# Fitting a helical minibinder to ribosomal protein bL21

A lone lysine stood out among the uncharged strand and loop residues that formed the binding site on the target, bacterial large ribosomal subunit protein bL21. The binder was a helical miniprotein of 91 residues.

Target sequence: MFAIIETGGKQYKVQQGDVLYIEKLNAGEGESVTFDRVLAVSKDGGLVTGSPVVAGATVSGKIEKHGRGQKITVYKYKPKKNYRRKQGHRQPYTKVTIESIQA

Starting binder sequence: SFLMRIIRKLRRLLEKYYRRLKKSTEPGAPELIAVIELSFRLLATGTANGLVIALDVAEEGFKKAVNKGLYSGSAEALRQVRRIRREWEAQ

In silico complex, binder last:
Amino acid sequence: MFAIIETGGKQYKVQQGDVLYIEKLNAGEGESVTFDRVLAVSKDGGLVTGSPVVAGATVSGKIEKHGRGQKITVYKYKPKKNYRRKQGHRQPYTKVTIESIQA
Amino acid sequence: SFLMRIIRKLRRLLEKYYRRLKKSTEPGAPELIAVIELSFRLLATGTANGLVIALDVAEEGFKKAVNKGLYSGSAEALRQVRRIRREWEAQ
Repeated sequence: MFAIIETGGKQYKVQQGDVLYIEKLNAGEGESVTFDRVLAVSKDGGLVTGSPVVAGATVSGKIEKHGRGQKITVYKYKPKKNYRRKQGHRQPYTKVTIESIQA
Repeated sequence: SFLMRIIRKLRRLLEKYYRRLKKSTEPGAPELIAVIELSFRLLATGTANGLVIALDVAEEGFKKAVNKGLYSGSAEALRQVRRIRREWEAQ
């Protein structure tokens, strides 16, 4: 049994026990989270899809931690100008363990 | 790129069946239309992750339709989706 969820503008195929790195959520570490934008669920030997979401379907998870991803540092050095300008792009994320799919 | 070529192949395949399903009165047409619309949303991301999920969605939908006799075109559609997946995985 799996579901396709949408969170932070991105889609994830999930099963119970999966660990996801998703767009950062505002809830605290150790808290439960419920994903209610479920685009599809595999059940009854087939796929149930929503238009846009499957009514009544949810996915529950536990927030393990918040963090920032691997940064991509782009240094631009120009003589006689901003020699110390640092441009790092570290995307905030939330690590979530999927606990259950209710459909 | 190879990714975009595979995305376009799957999109074109699904567009063909979308047009047929829009005209169909077979019992599986509404659900397969929804499956294809979801697949279009996933392909629009332009990513390998979106492609893989779209392949999964399309395969599951057409497989269900084959197994339950819901759409006469589903066996051919399923074969074509699986062929596209094999092409993607061959890299």

All structures, and all judgments of whether binding rose, fell or held, were computed rather than measured. Each candidate carried replacements in the binder and was made from, and compared with, the best design so far.

## Helices 2 and 3 against the target strands

The first candidate, A34S, replaced a helix 2 alanine that grazed target Thr49. Predicted binding improved, and the replacement was kept. Ser34 made similarly faint contact, so the contacts did not explain the gain, although a polar group may suit the neighboring threonine hydroxyl.

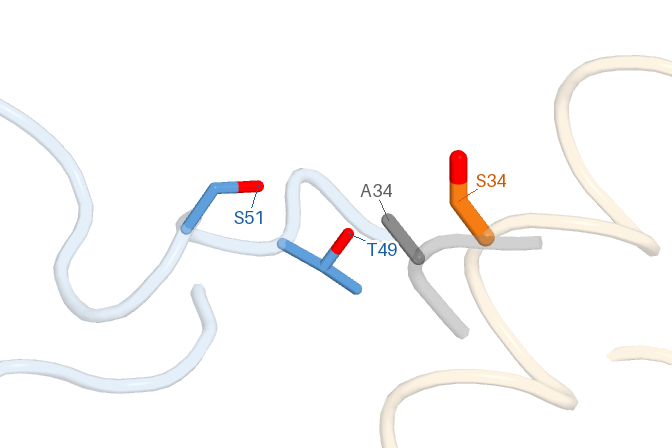
A34S is shown beside target Thr49 and Ser51, with the old side chain gray, the new one orange and target residues blue. The close-ups each come from a single predicted structure, whose polar contacts are dashed; some don't hold up in repeat predictions, and the text doesn't count them.

In E31K/R41L, the original Glu31 had hydrogen-bonded to the backbone of target Leu47, while Arg41 had bonded to the backbone of target Gly50 and Pro52 and rested against that proline. The modelled interface became much weaker, and the pair was dropped. Lys31 found the backbone of target Gly45, but Leu41 only brushed target Gln11 and Leu39. A leucine side chain cannot donate hydrogen bonds, a plausible cost, though the charge reversal at 31 may also have mattered.

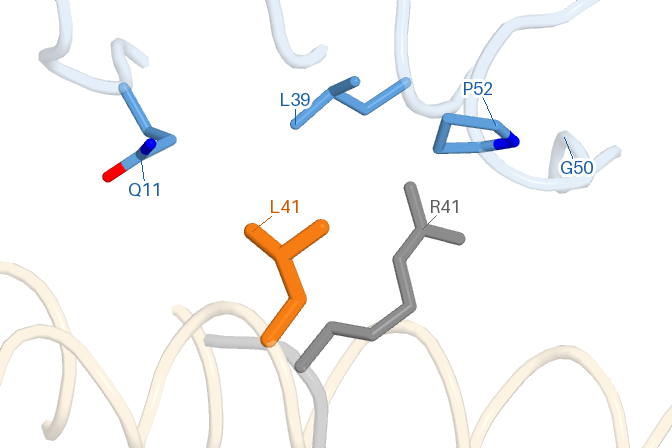
R41L is shown with target Gln11, Leu39, Gly50 and Pro52.

On helix 3, I53L replaced an isoleucine lying against target Ile4, Gln11 and Tyr12. This candidate looked like a better binder in the prediction and was carried forward. Leu53 lay against target Gln11 and Lys13. Moving the branch farther from the backbone perhaps fitted their long side chains better, and leucine also generally favors helices.

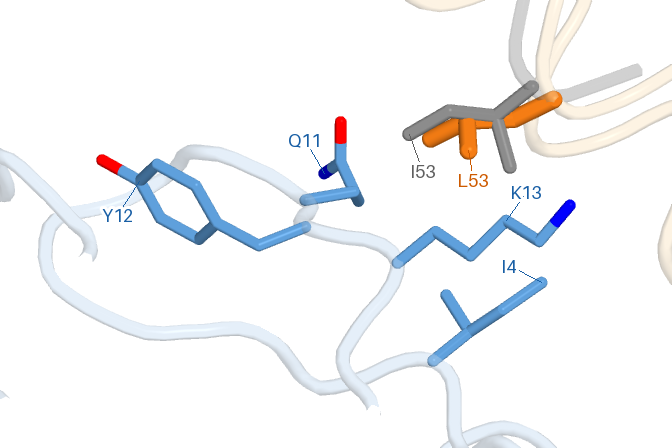
I53L is shown with target Ile4, Gln11, Tyr12 and Lys13.

L42K/V57L changed Leu42, which contacted target Gln11, and Val57, which contacted target Leu47. Predicted affinity was far lower, and neither replacement was kept. The binder could no longer be placed reliably, so an unwelcome charge at 42 and crowding at 57 remained only possibilities.

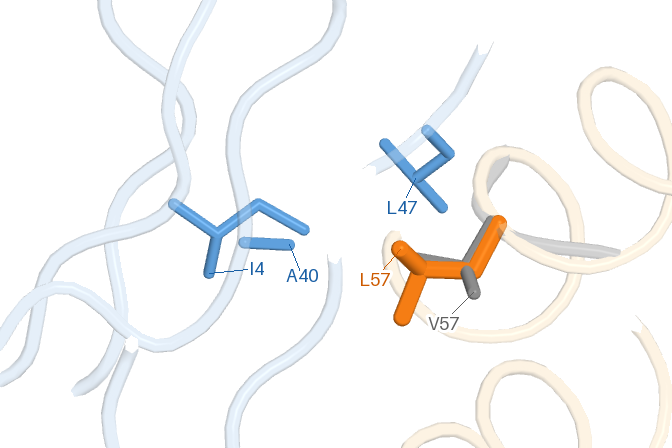
V57L is overlaid on the earlier design's pose, near target Ile4, Ala40 and Leu47.

D56P replaced the aspartate that formed a salt bridge with target Lys13. Computed binding worsened sharply, so Asp56 stayed. Proline made no lasting contact, and the binder also lost the hydrogen bond from Glu60 to target Ser42 and the packing of Lys64 against target Gly46. Besides removing the charge, proline probably disturbed helix 3, since it lacks the amide hydrogen used in helical bonding.

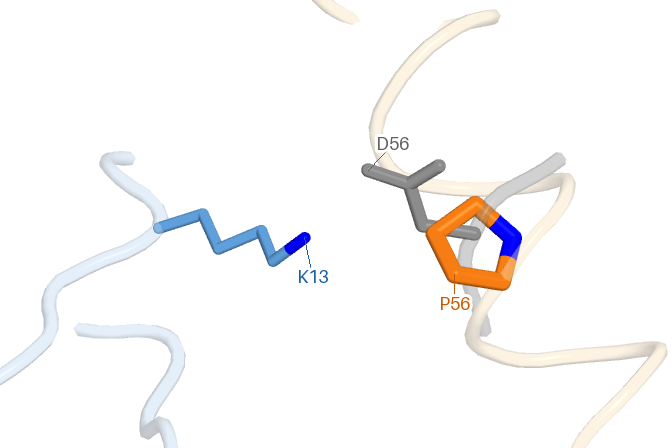
D56P is shown opposite target Lys13.

## Around the glycine loop, Thr49 and Gln11 of the target

G61A/K64V altered Gly61, which had no persistent target partner, and Lys64, which lay against target Gly46. The predicted interface became stronger, and both replacements were retained. Ala61 lightly touched target Leu47, and Val64 still covered Gly46. Elsewhere, binder Ser34 gained a hydrogen bond to target Thr49 and binder Val35 settled against the same residue, while binder Val57 left Leu47. A steadier helix or a more nonpolar surface may have reseated the binder, but neither replacement was tested alone.

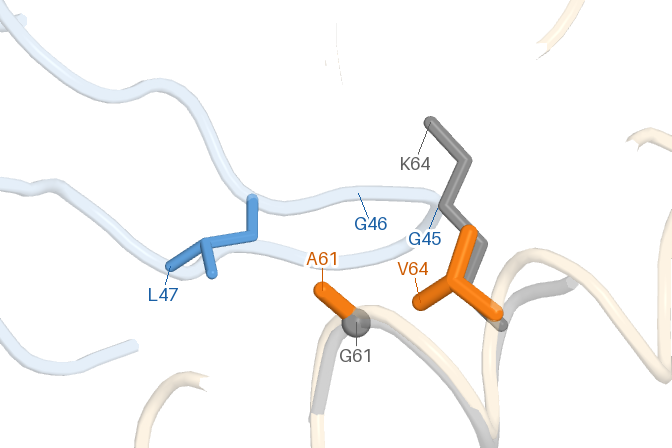
G61A/K64V is shown with target Gly45, Gly46 and Leu47.

S34D replaced the serine now hydrogen-bonded to target Thr49. The candidate looked neither better nor worse in the prediction, and Ser34 remained. Asp34 only skimmed Thr49, which suggested that this particular bond was dispensable with another polar residue in place.

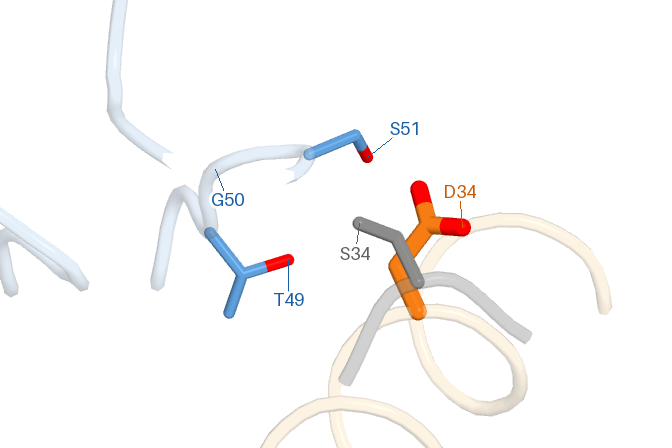
S34D is shown with target Thr49, Gly50 and Ser51.

N49L/L53K exchanged Asn49, which bonded to the backbone of target Gln11, and Leu53, which rested on target Gln11 and Lys13. Expected affinity was far lower, and the pair was rejected. No dependable bound arrangement emerged. Losing a hydrogen bond and bringing a positive charge near target Lys13 were both plausible causes.

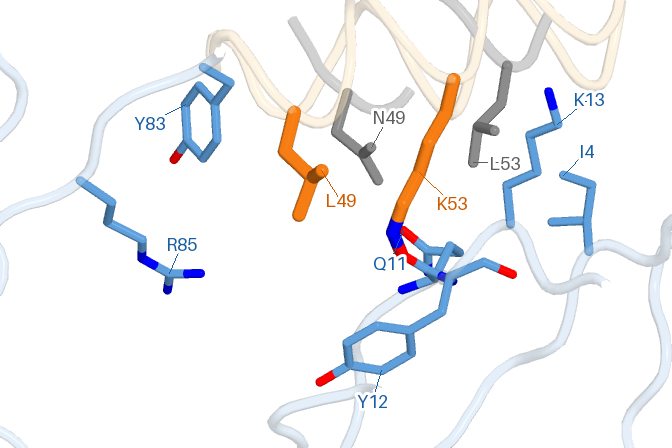
N49L/L53K is shown with target residues including Ile4, Gln11, Tyr12 and Lys13.

L42Y/K68R replaced Leu42, against target Gln11, and Lys68, which hydrogen-bonded to the backbone of target Gly45. Predicted binding worsened greatly, and the candidate was set aside. Its position on the target was uncertain. The tyrosine ring may have been too bulky, but arginine, despite preserving the charge, could also have contributed.

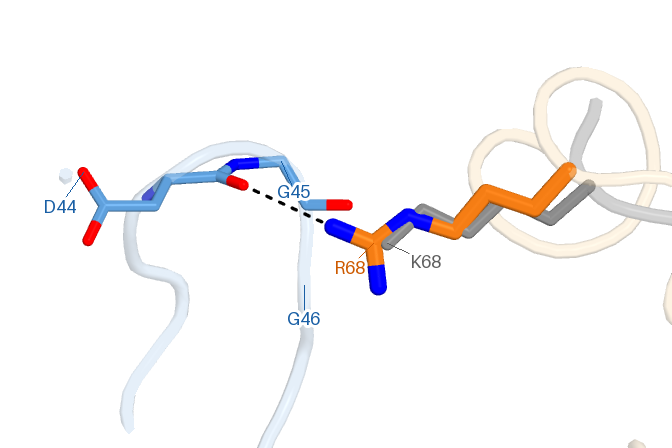
K68R is shown with target Asp44, Gly45 and Gly46.

T45D changed a helix 2 threonine in marginal contact with target Gln11. The modelled interface became neither stronger nor weaker, and Thr45 was retained. Aspartate made equally little contact, so this position probably lay far enough out to accommodate a charge.

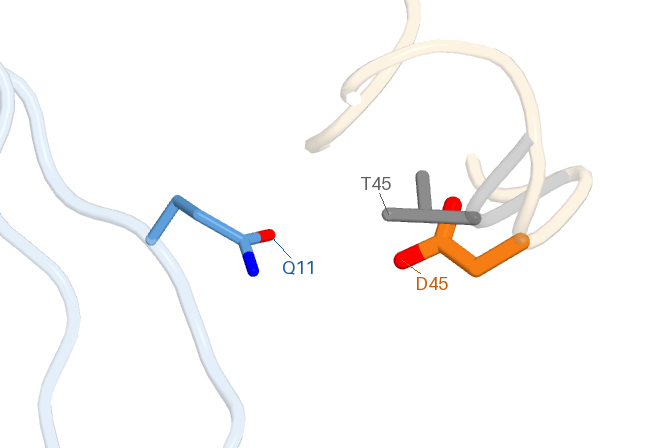
T45D is shown beside target Gln11.

## The nonpolar patch and target Lys13

S34N/V57Y replaced Ser34, bonded to target Thr49, and Val57, which now sat against target Ile4. The prediction made this a far worse binder, and it was discarded. Asn34 leaned on Thr49, while Tyr57 reached target Phe2, Ile4, Ala40, Leu47 and Thr49, hydrogen-bonding to the last. However, binder Val35 lost its packing against Thr49, and binder Val64 left target Gly46. The large ring may have propped the surfaces apart: more contacts at one residue need not mean a better overall fit.

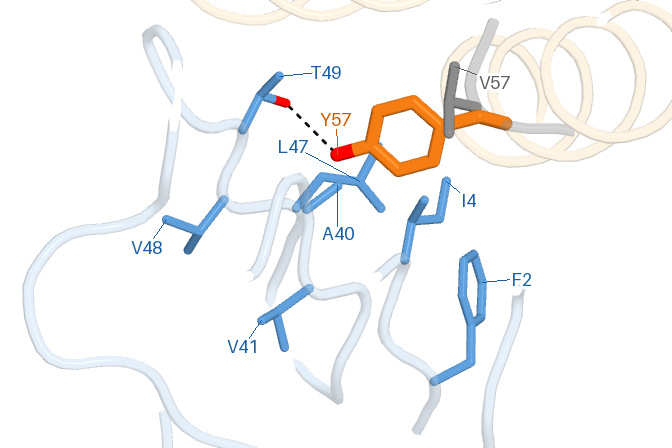
V57Y is shown among target residues including Phe2, Ile4, Ala40, Leu47 and Thr49.

S34Y/D56Y put tyrosines in place of the serine bonded to target Thr49 and the aspartate paired with target Lys13. Computed affinity was much lower, and neither was adopted. Tyr34 grazed target Thr49 and Ser51, Tyr56 lay against target Phe2 and Lys13, and binder Glu60 lost its bond to target Ser42. Aromatic packing may have been a poor substitute for the salt bridge, though bulk at 34 could have added to the loss.

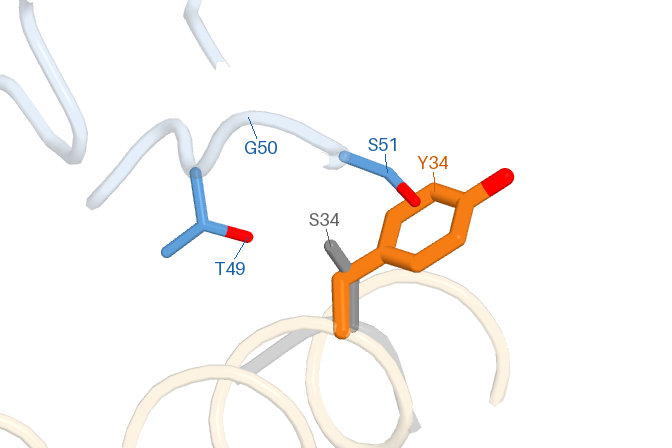
S34Y is shown with target Thr49, Gly50 and Ser51.

D56Q exchanged the acidic partner of target Lys13 for a neutral amide. Predicted binding worsened, and Asp56 again stayed. Gln56 scarcely reached the lysine, and the bond from binder Glu60 to target Ser42 disappeared. Because glutamine suits helices, this result pointed more directly to the value of the negative charge.

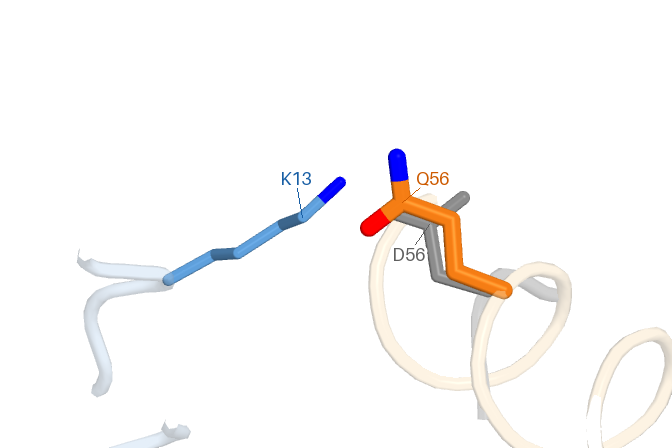
D56Q is shown opposite target Lys13.

L38I replaced the helix 2 leucine nestled against target Leu39 and Thr49. The computed interface became much weaker, so Leu38 was kept. Ile38 held Thr49 but lost Leu39, and hydrogen bonds vanished between binder Ser34 and target Thr49 and between binder Arg41 and the backbone of target Gly50. Since the two isomers have the same size, shape was the likely cause: branching next to the backbone apparently unsettled this stretch of the interface.

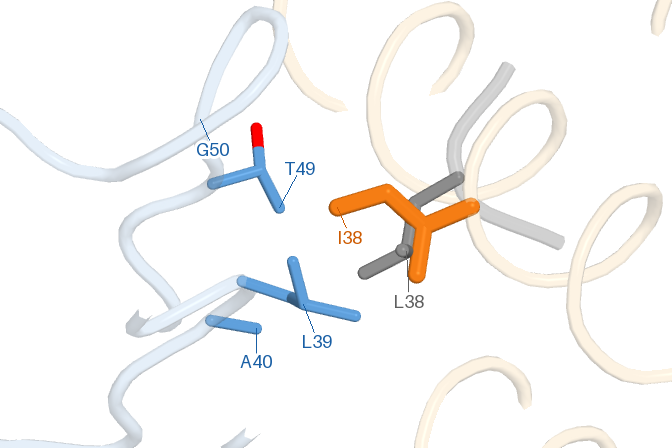
L38I is shown with target Leu39, Ala40, Thr49 and Gly50.

L38Y/K68Y changed the same leucine, against target Leu39 and Thr49, along with the lysine bonded to the backbone of target Gly45. The candidate looked like a far worse binder in the model and was dropped. No trustworthy placement was found. Crowding at 38 would agree with a preference for leucine's shape, but the change at 68 could not be excluded.

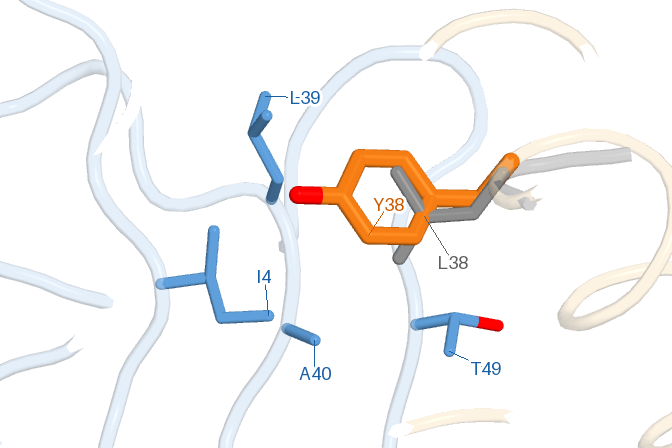
L38Y is overlaid on the earlier design's pose, near target Ile4, Leu39, Ala40 and Thr49.

## The rim and the outer helices

A90S replaced a helix 4 alanine that had no regular contact with the target. Predicted affinity was similar, and Ala90 remained. Serine found no partner either, which probably explained the indifference.

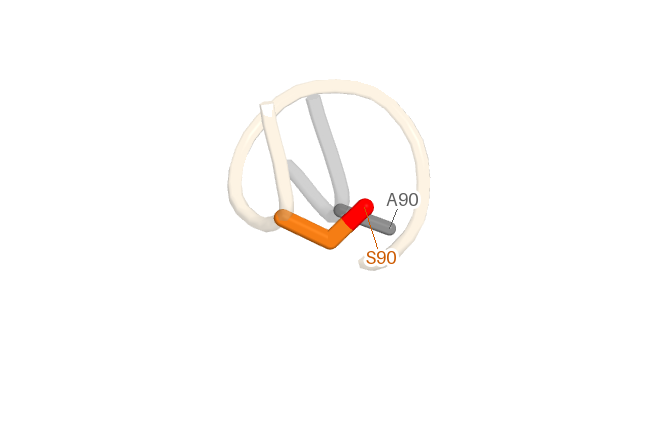
A90S is shown with no target residue close enough to be drawn.

E31N/S34Q altered Glu31, by now only brushing target Thr49, and Ser34, which bonded to it. Computed binding held steady, and the pair was not carried forward. Asn31 bonded to the backbone of target Leu47, Gln34 skimmed target Thr49 and Ser51, and binder Val35 lost its packing against Thr49. Gains and losses may have cancelled.

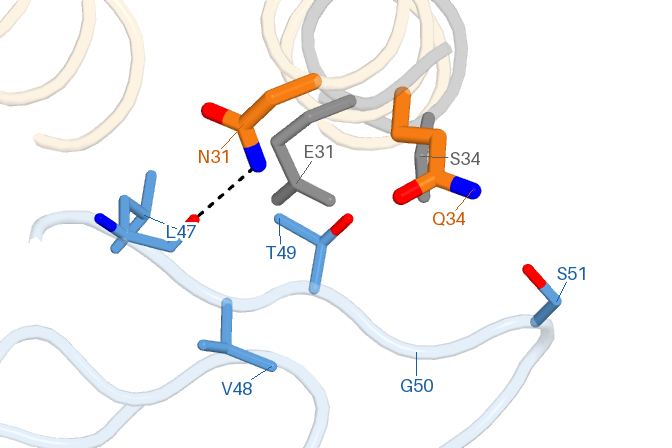
E31N/S34Q is shown beside target Leu47 through Ser51.

R20M/V64I replaced Arg20 in helix 1, which lacked a stable target contact, and Val64, which covered target Gly46. The predicted interface became stronger, and both were kept. Met20 also lacked a partner, whereas Ile64 spread across target Gly45, Gly46 and Leu47. Glycines leave backbone exposed, and a larger nonpolar side chain plausibly covered it better, although an indirect effect of Met20 remained possible.

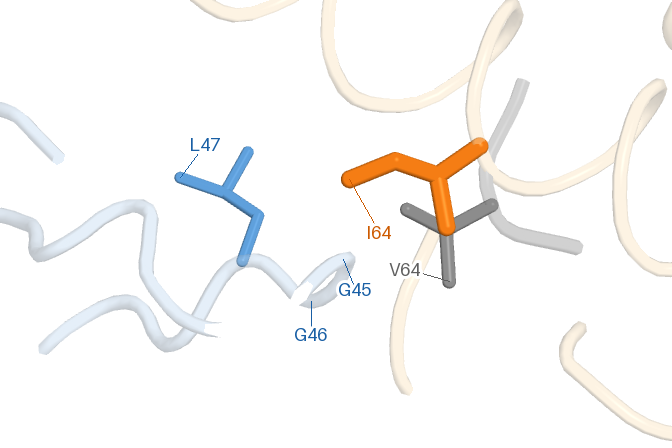
V64I is shown with target Gly45, Gly46 and Leu47.

W88V replaced a helix 4 tryptophan that did not consistently touch the target. In the prediction, it looked neither better nor worse than the best design so far, and Trp88 stayed. Valine likewise made no sustained contact, suggesting that the position mattered little to the interface.

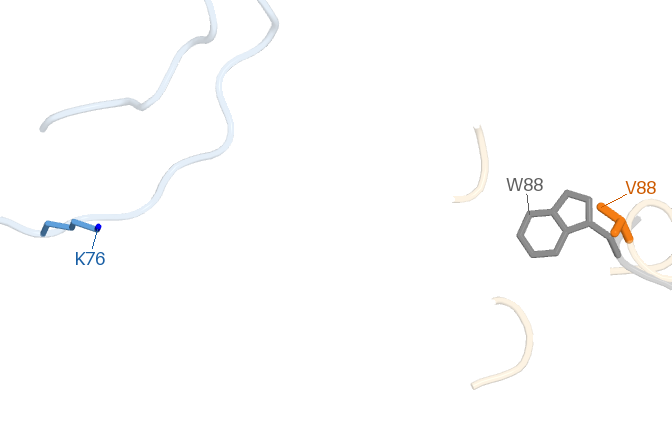
W88V is shown with target Lys76.

## The whole interface

The best design overall carried R20M/A34S/I53L/G61A/K64I. It was predicted to bind far better than the starting design, and its interface was modelled with confidence.

Final binder sequence: SFLMRIIRKLRRLLEKYYRMLKKSTEPGAPELISVIELSFRLLATGTANGLVLALDVAEEAFKIAVNKGLYSGSAEALRQVRRIRREWEAQ

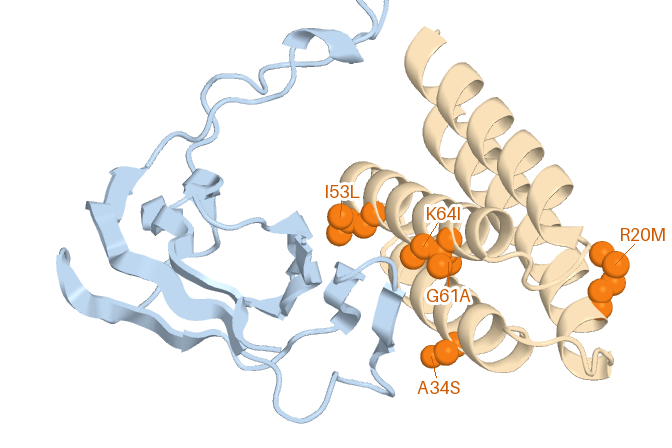
The final complex is shown with the target pale blue, the binder pale orange and side chains that differ from the start as orange spheres.

The predictions favored two helices presenting closely fitted aliphatic side chains. On helix 2, Leu38 met target Leu39 and Thr49, flanked by binder Val35 and Leu42. On helix 3, Leu53 lay along target Gln11 and Lys13, compact Val57 met target Ile4, and Ile64, accompanied by binder Ala61, covered the target's glycine loop.

Among polar contacts, the clearest preference was for a negative charge at binder position 56, opposite target Lys13. The favored design also kept Arg41, Asn49 and Lys68 bonded to target backbone and Glu60 bonded to target Ser42, although none of these was varied alone. Binder position 34 preferred serine to alanine and tolerated aspartate, while positions 45, 88 and 90 accepted the replacements tried.

The predictions argued against isoleucine at 38 and against proline or other uncharged residues at 56. Less directly, through paired replacements, they disfavored tyrosine at 38, 42 or 57, leucine at 57, lysine at 42 or 53, and nonpolar substitutes for the side chains that bonded to the target's backbone.